Tuning a minibinder against a NarL/FixJ family response regulator

The target was a DNA-binding NarL/FixJ family response regulator from Prosthecobacter: MFREIMIPLLEREFPGYTFITASSIKEATPLLEHHAFDLLITDISGLESPWLSMILQARDQSPGTKAIILTSEMSSFWVHRAIREGVLGIVTKTCPVSELVCAIHSVVEGGKHLSPEIAQKFMQHISYSQIGNPMNLLSPRELEIFVQIGHGRRLKSIAKELGLSPCTVAVHKHNIARKTGIITSANIARYCLEHGMLGLKPEQTLLRSPTAEPEAAAA

The starting design was this 63-residue minibinder: PRPPSPYPEAFKAEMRRLGRRYVAELRRQGLHGRADAVERIFFAWLEDNEPPADDEPPPDDVN

Backbone model:
Amino acid sequence: MFREIMIPLLEREFPGYTFITASSIKEATPLLEHHAFDLLITDISGLESPWLSMILQARDQSPGTKAIILTSEMSSFWVHRAIREGVLGIVTKTCPVSELVCAIHSVVEGGKHLSPEIAQKFMQHISYSQIGNPMNLLSPRELEIFVQIGHGRRLKSIAKELGLSPCTVAVHKHNIARKTGIITSANIARYCLEHGMLGLKPEQTLLRSPTAEPEAAAA
Amino acid sequence: PRPPSPYPEAFKAEMRRLGRRYVAELRRQGLHGRADAVERIFFAWLEDNEPPADDEPPPDDVN
């Protein structure tokens, strides 16, 4: 629904751009491997989407690629981490189309754009995180694995989900333990819950299982 | 080459206003350490001066 309405409007606002859509991260990955894109707009939804790894892989493949995150909900931890990793735009799905247009203009020129709610979450995280945060020691891949363990996933399942060997995941888990001192899956899960890293909110789960069908299917 | 777009400066102006309001509220509550952190890190990021993180830069696997 969102993509069906938004893409035609964006095509009129940006007539010199070619738009390619993907309904999932699995569908987007081969597109990113075979094409150079100027801008990636990713709709993050669901608790277990590896959105950060996808964005970083896209920029690895094409260093000039910029990213905008489009979201209905994002914890202050993840807002801060995305910005730290060089994401230039974070826009809420409740925003007017005009804000997304402004965000695209700014980001393709190398500027930044945050919806006001996102900016408040960024400042909130800064205000609470004055002292060294062990998650800052983790690489993007290590952080993704850390969060997946926090969701209760087994290492073999994580390896399959991320397209890695189980041996590679085991090495990352070892490095996580060395860097953070958080060793057991139970302690990782407790840490993730205490720090809002799992992205789950009671209000979001109570009304509609899927907030929007395109978000659940989008990459 | 294009003329400077108004979008980045308009965003920065709005964020300065929002950031000053947030800092003022923290100071009104007596949370001066938190206010100092926001002034140092948020505004530095906004003005493109330095990374907001205290730790090492991200690993090169993104590059």
């Amino acid at each position: 629904m969102f993509r069906e309405i938004m893409i035609p409007l964006l095509e009129r606002e940006f007539p010199g751009y070619t738009f390619i859509t993907a309904s999932s991260i699995k569908e987007a990955t081969p597109l990113l491997e075979h094409h150079a894109f100027d801008l990636l707009i990713t709709d993050i939804s669901g608790l277990e989407s590896p959105w950060l790894s996808m964005i970083l892989q896209a920029r690895d493949q094409s260093p000039g690629t910029k990213a905008i995150i489009l979201t209905s909900e994002m914890s202050s931890f993840w807002v801060h981490r995305a910005i730290r990793e060089g994401v230039l735009g974070i826009v809420t799905k409740t925003c007017p189309v005009s804000e997304l247009v402004c965000a695209i203009h700014s980001v393709v020129e190398g500027g930044k754009h945050l919806s006001p709610e996102i900016a408040q979450k960024f400042m909130q995280h800064i205000s609470y995180s004055q002292i060294g945060n062990p998650m800052n020691l983790l690489s993007p891949r290590e952080l993704e694995i850390f969060v997946q363990i926090g969701h209760g996933r087994r290492l073999k399942s994580i390896a399959k989900e991320l397209g890695l060997s189980p041996c590679t995941v085991a090495v990352h888990k070892h490095n996580i333990a060395r860097k953070t001192g958080i060793i057991t899956s139970a302690n990782i899960a407790r840490y993730c819950l205490e720090h809002g890293m799992l992205g789950l909110k009671p209000e979001q789960t109570l009304l509609r299982s899927p907030t929007a069908e395109p978000e659940a299917a989008a990459a | 080459p294009r003329p400077p777009s108004p979008y980045p400066e308009a965003f920065k102006a709005e964020m300065r206003r929002l950031g000053r309001r947030y800092v003022a509220e923290l100071r009104r509550q007596g949370l001066h350490g938190r206010a100092d952190a926001v002034e140092r890190i948020f505004f530095a990021w906004l003005e493109d001066n330095e990374p907001p993180a205290d730790d090492e830069p991200p690993p090169d696997d993104v590059n």

Every complex here was modelled, and every binding outcome is a prediction rather than a measurement.

The binder began with two helices against the target. From the first, Tyr7 lay on target Cys102, His105 and Ser106, and Phe11 on target Lys112, His113 and Leu114. From the second, Val38, Ile41 and Phe42 covered the target helix carrying Phe122, Met123 and Ile126, while Trp45 reached target Ile83, Lys112, Leu114 and Phe122. Binder Asp48 formed a salt bridge with target Lys112, and a tail rich in proline and aspartate followed. Each step changed the best design so far, called the incumbent.

1. The variant with phenylalanine 11 to tyrosine, tyrosine 22 to threonine, arginine 34 to serine and alanine 53 to tyrosine was predicted to be a much weaker binder than the starting design. It had no reliable placement, so the new contacts could not be read. The changes added a hydroxyl to the ring against target Lys112 through Leu114 and shortened side chains on target Met123, Ser127 and Tyr128, but none could be blamed individually.

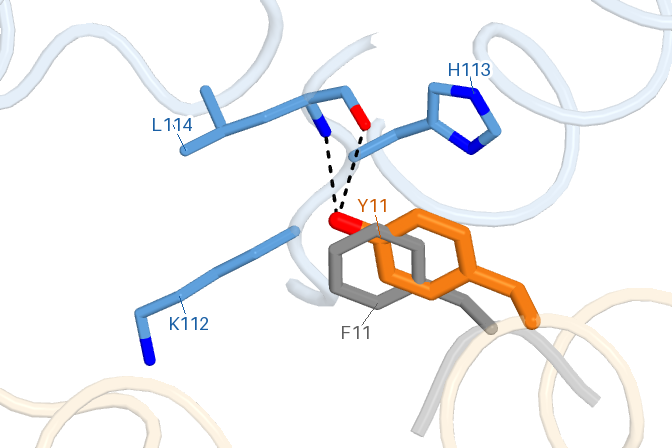
Phenylalanine 11 to tyrosine beside target Lys112, His113 and Leu114, with the old side chain gray, the new one orange and target residues blue. Only one of the repeated predictions is pictured each time, with dashes for its possible hydrogen bonds; some don't hold up in repeat predictions, and the text doesn't count them.

2. After proline 8 to glutamine and proline 58 to arginine, predicted binding improved greatly. Pro8, in the first helix, had only grazed target Ser106 and Glu109. With the binder repositioned, Gln8 lay against target Gly111 and hydrogen-bonded to the backbone of target Lys112. Arg58, in the tail, just brushed target Gln130. The added contact or the release from proline's backbone constraints may have helped. Both changes were carried forward.

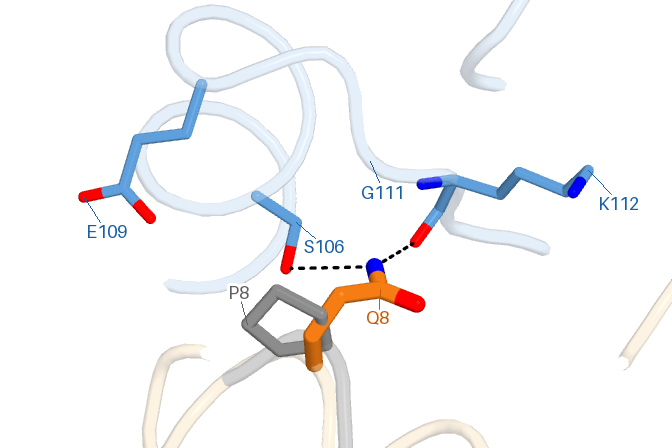
Proline 8 to glutamine, with target Ser106, Glu109, Gly111 and Lys112.

3. Glycine 33 to glutamate, proline 57 to alanine, arginine 58 to histidine and aspartate 60 to leucine were compared as a set with the incumbent, and predicted binding was equivalent. None of the new residues held a steady contact. Positions 57 and 58 let go of target Gln130, apparently at little cost. The incumbent stayed.

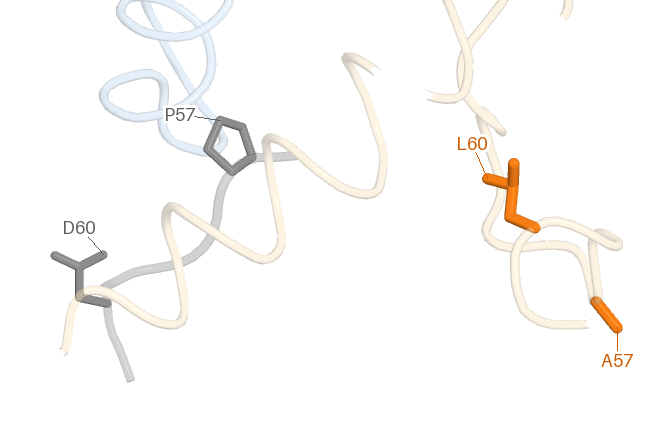
Aspartate 60 to leucine and proline 57 to alanine, with the old binder laid onto the new pose and no target residue near enough to draw.

4. With phenylalanine 11 to leucine and arginine 58 to isoleucine, the binder was a far weaker predicted hit than the incumbent. Leu11 retained target His113 but lost Lys112 and Leu114, and Ile58 only skimmed target Ile126. The binder shifted, and its Gln8 lost the bond to target Lys112. Since step 3 had tolerated replacing Arg58, losing the broad aromatic ring at 11 was the likelier cause.

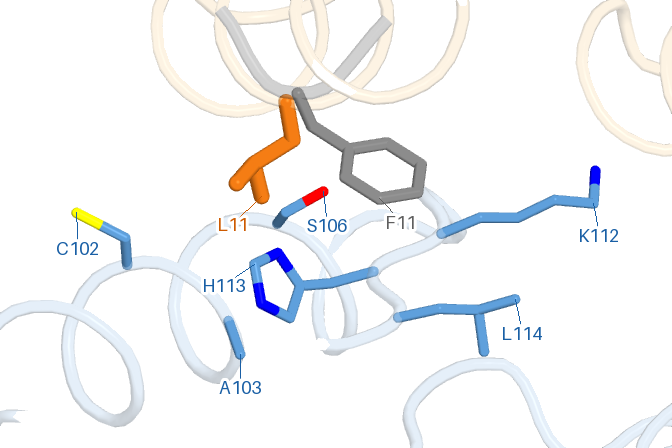
Phenylalanine 11 to leucine, with target residues including Lys112, His113 and Leu114.

5. The glycine 19 to alanine and aspartate 48 to serine variant was no different from the incumbent in predicted binding. Position 19, in the first helix, still only grazed target Met123. Ser48 replaced the salt bridge to target Lys112 with a backbone hydrogen bond, while binder Tyr22 gained target Gln124 and Ser127 in a shifted pose. The salt bridge seemed dispensable, or its loss was offset. Neither change was kept.

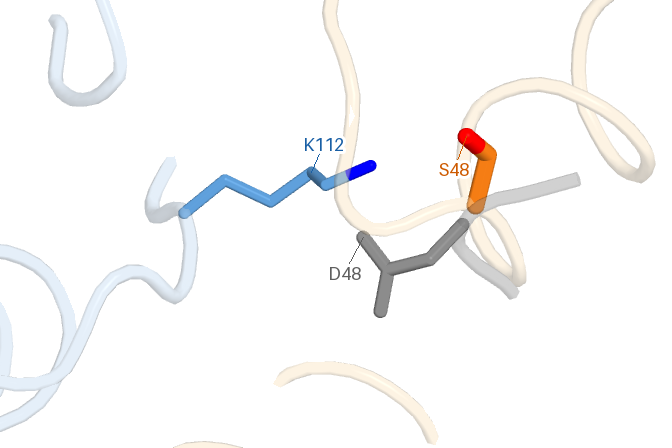
Aspartate 48 to serine, beside target Lys112.

6. Following phenylalanine 11 to leucine, tyrosine 22 to phenylalanine, phenylalanine 42 to leucine and aspartate 48 to glutamate, predicted binding fell sharply. No trustworthy pose emerged. The changes at 22 and 48 were chemically mild, whereas those at 11 and 42 removed rings that had covered target Leu114, Phe122 and Met123. Those seemed the likelier culprits, especially as Leu11 had also featured in step 4.

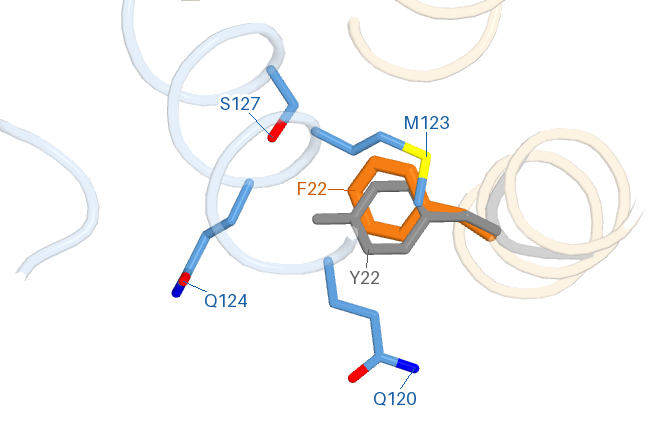
Tyrosine 22 to phenylalanine near target Gln120, Met123, Gln124 and Ser127, with the variant laid onto the earlier design's pose.

7. Valine 38 to serine with phenylalanine 42 to valine was set against the incumbent, and its predicted binding was much worse. Both positions sat in the second helix. Ser38 lost target Met123 and only brushed Ile126 and Ser127, while Val42 kept target Met123 but lost Phe122. Binder Met15 moved onto that patch as the pose shifted. Smaller side chains, one of them polar, probably covered this greasy surface poorly.

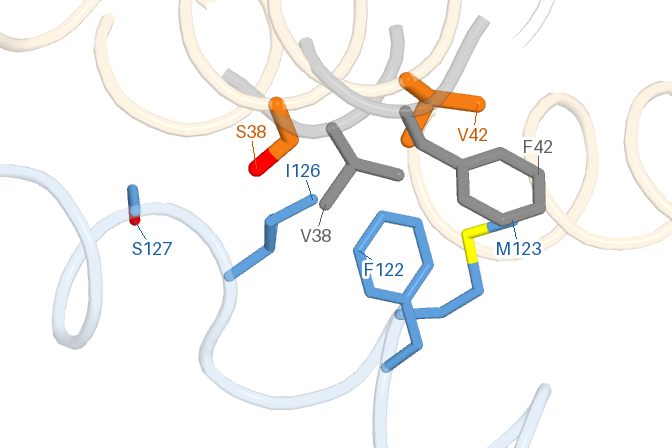
Phenylalanine 42 to valine and valine 38 to serine, with target Phe122, Met123, Ile126 and Ser127.

8. The binder with asparagine 49 to aspartate, proline 59 to isoleucine, aspartate 60 to leucine and aspartate 61 to isoleucine was a stronger predicted hit than the incumbent. None of these positions had held a steady contact before. Now the tail formed a strand, hydrogen-bonding through its backbone to target Thr18, Ile20 and Ala22 on one side and Leu39 and Ile41 on the other. Ile59 and Ile61 packed against target Phe19 and Ile41, and Leu60 against target Ile20, Leu32, Phe37 and Leu40. Loop residue Asp49 merely skimmed target Gly110 through Lys112.

Isoleucine favors strands, and nonpolar side chains suit these neighbors better than aspartate. Leu60 had found no partner in step 3, so the hydrophobic run probably worked as a unit. All four changes were carried forward.

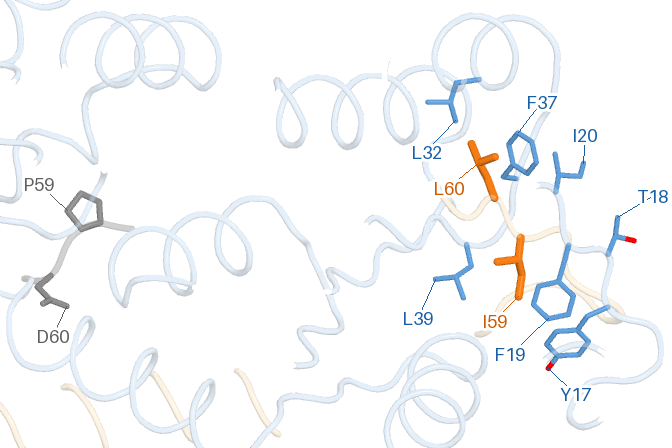
Aspartate 60 to leucine and proline 59 to isoleucine, with the old binder laid onto the new pose, near target residues including Tyr17, Phe19, Ile20, Leu32, Phe37 and Leu39.

9. The glycine 33 to glutamate and arginine 58 to proline variant was predicted to be a weaker binder than the incumbent. Glu33, in the second helix, made no steady contact where glycine had made only glancing ones. Pro58 stayed beside target Phe37 through Leu39 but lost arginine's hydrogen bond to the backbone of target Ala36. Neighboring Pro57 also lost its backbone pairing with target Thr18. Proline, rigid and lacking an amide hydrogen, may have disturbed the start of the strand.

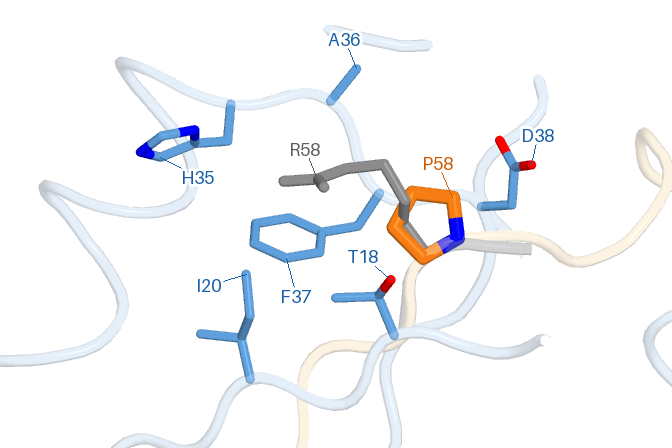
Arginine 58 to proline, with target residues including Thr18, Ala36, Phe37 and Asp38.

10. After alanine 37 to asparagine and glutamate 50 to histidine, predicted binding improved. Ala37, in the second helix, had made only glancing contacts. Asn37 hydrogen-bonded to the backbone of target Ser127, and binder Arg34 gained a bond to that serine too. In the loop, His50 kept glutamate's contacts with target Leu88 and Gly110 but gave up its salt bridge to target Lys66. The added polar contacts offered a plausible explanation, though neither change was tried alone. Both were carried forward.

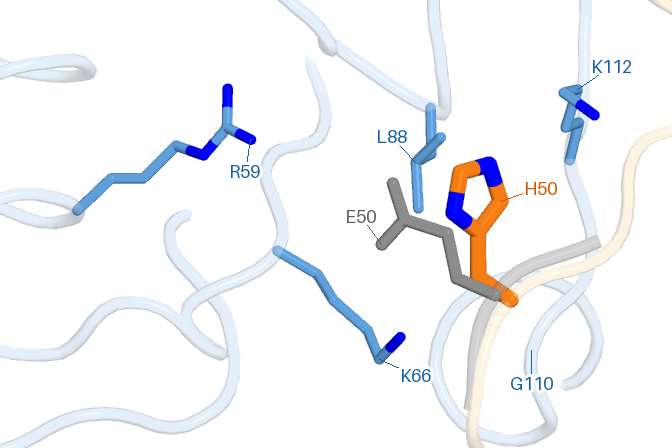
Glutamate 50 to histidine, with target residues including Lys66, Leu88 and Gly110.

11. Isoleucine 41 to valine, aspartate 48 to glutamate, proline 57 to arginine and isoleucine 61 to valine were weighed together against the incumbent, and predicted binding was equivalent. Val41 still met target Ile126, Glu48 kept a backbone bond to target Lys112, and Arg57 stayed paired with target Thr18. Val61 preserved the strand pairing while trading target Phe19 for Phe2 and Ile7. Retaining the backbone bonds and hydrophobic character apparently sufficed. The incumbent stayed.

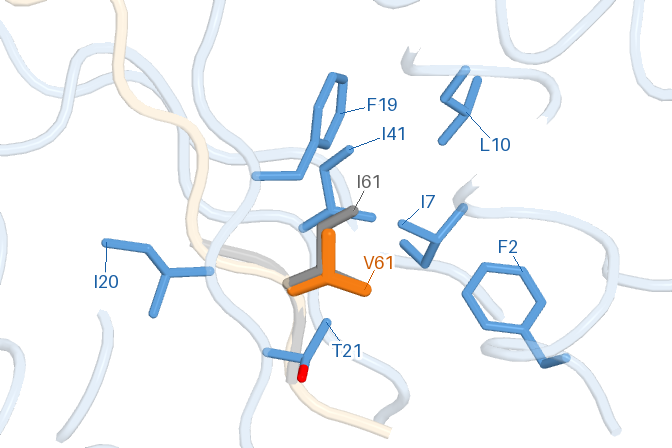
Isoleucine 61 to valine, with target residues including Phe2, Ile7, Phe19 and Ile41.

12. With tyrosine 22 to valine and arginine 34 to methionine, the predicted hit was comparable to the incumbent. Val22 still rested on target Met123. Met34 lay along target Ser127 and Tyr128 without arginine's hydrogen bonds. Packing therefore seemed to matter more at these helix positions than an aromatic ring or a charge. Neither change was kept.

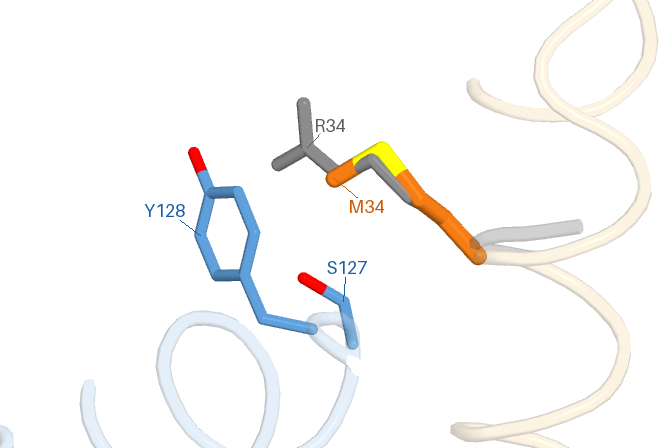
Arginine 34 to methionine, beside target Ser127 and Tyr128.

13. The glutamine 8 to alanine and leucine 60 to valine variant was predicted to bind no differently from the incumbent. Ala8 lost glutamine's bond, by then to the backbone of target Glu109, which hinted that step 2 owed more to removing proline than to adding glutamine. Val60 reached fewer neighbors but kept target Phe37, Leu40 and the strand pairing. The incumbent stayed.

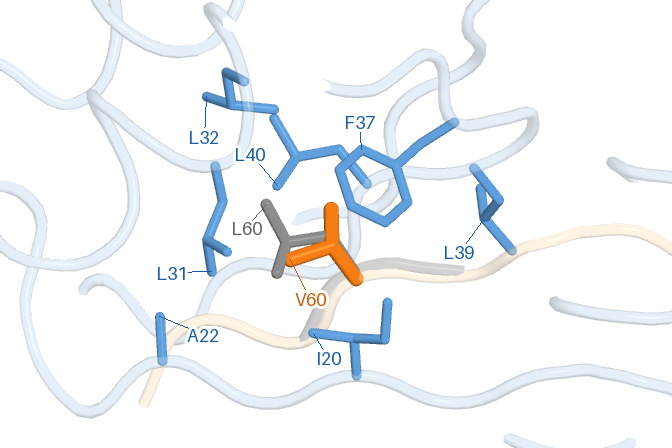
Leucine 60 to valine, with target residues including Ile20, Leu32, Phe37 and Leu40.

14. After arginine 58 to proline and leucine 60 to aspartate, predicted binding was reduced. The pose shifted, and both positions lost all steady contact, including their backbone pairing with target Asp38, Leu39 and Ile41. Pro58 had remained docked in step 9, so the added charge among nonpolar neighbors probably dislodged this segment.

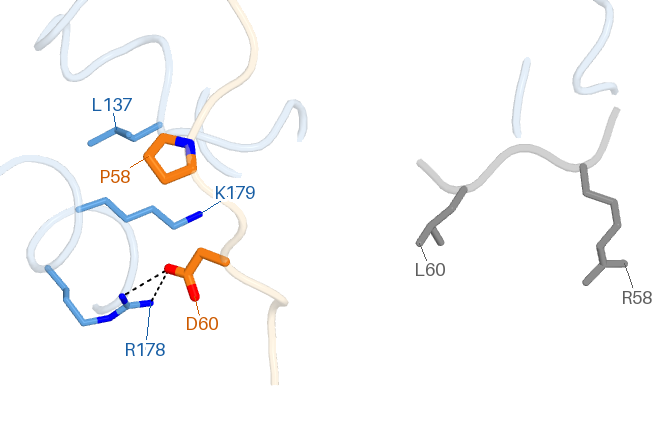
Leucine 60 to aspartate and arginine 58 to proline, with the old binder laid onto the new pose, near target Leu137, Arg178 and Lys179.

15. Isoleucine 41 to leucine, alanine 53 to valine, glutamate 56 to aspartate and asparagine 63 to tyrosine were compared with the incumbent, and predicted binding was equivalent. Leu41 kept target Ile126. In the loop, Val53 added target Asp38 and Lys66, and Asp56 settled on target Gly16. Terminal Tyr63 left target Phe2 for Arg3 and Thr21 through Ser23. The contacts did not explain why this extra packing brought no gain, and the incumbent stayed.

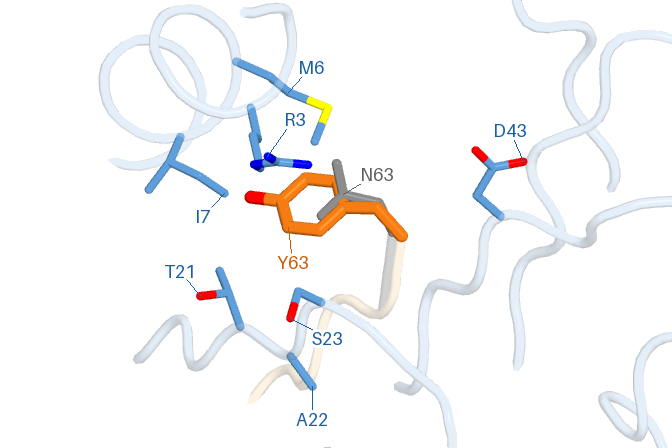
Asparagine 63 to tyrosine, with target residues including Arg3, Thr21, Ala22 and Ser23.

The best design overall came from step 10 and combined the changes of steps 2, 8 and 10. It was predicted to bind far better than the start, with a confidently modelled interface: PRPPSPYQEAFKAEMRRLGRRYVAELRRQGLHGRADNVERIFFAWLEDDHPPADDEPRILIVN

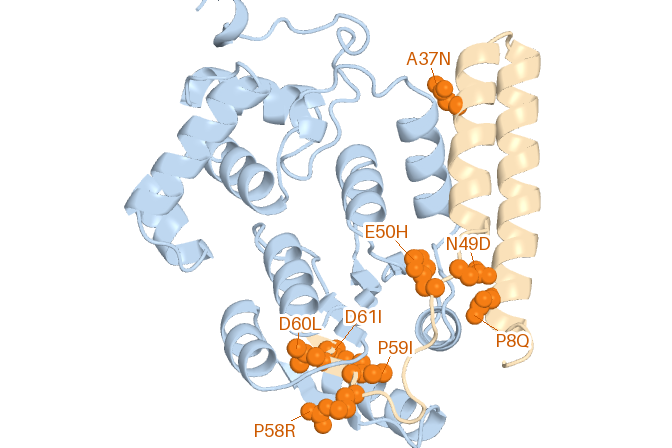
The final complex, with the target pale blue, the binder pale orange and side chains differing from the start shown as orange spheres.

The predictions favored a binder that covered two regions of this target. At target Lys112 through Leu114 and Phe122 through Ile126, they favored phenylalanine at binder positions 11 and 42 and a nonpolar residue at 38. Binder Tyr7 and Trp45 also sat in the interface but were never varied. Along target strands Thr18 to Ala22 and Leu39 to Asp43, they favored a hydrophobic binder strand at 59 through 61, with valine tolerated at 60 or 61.

At the margins, Asn37 and His50 were favored as a pair, while positions 22, 34, 41 and 48 accepted some substitution and salt bridges seemed optional. The things to avoid, mostly inferred from combined changes, were shrinking Phe11 or Phe42, a small polar residue at 38, proline at 58 and perhaps 8, and negative charge within the strand.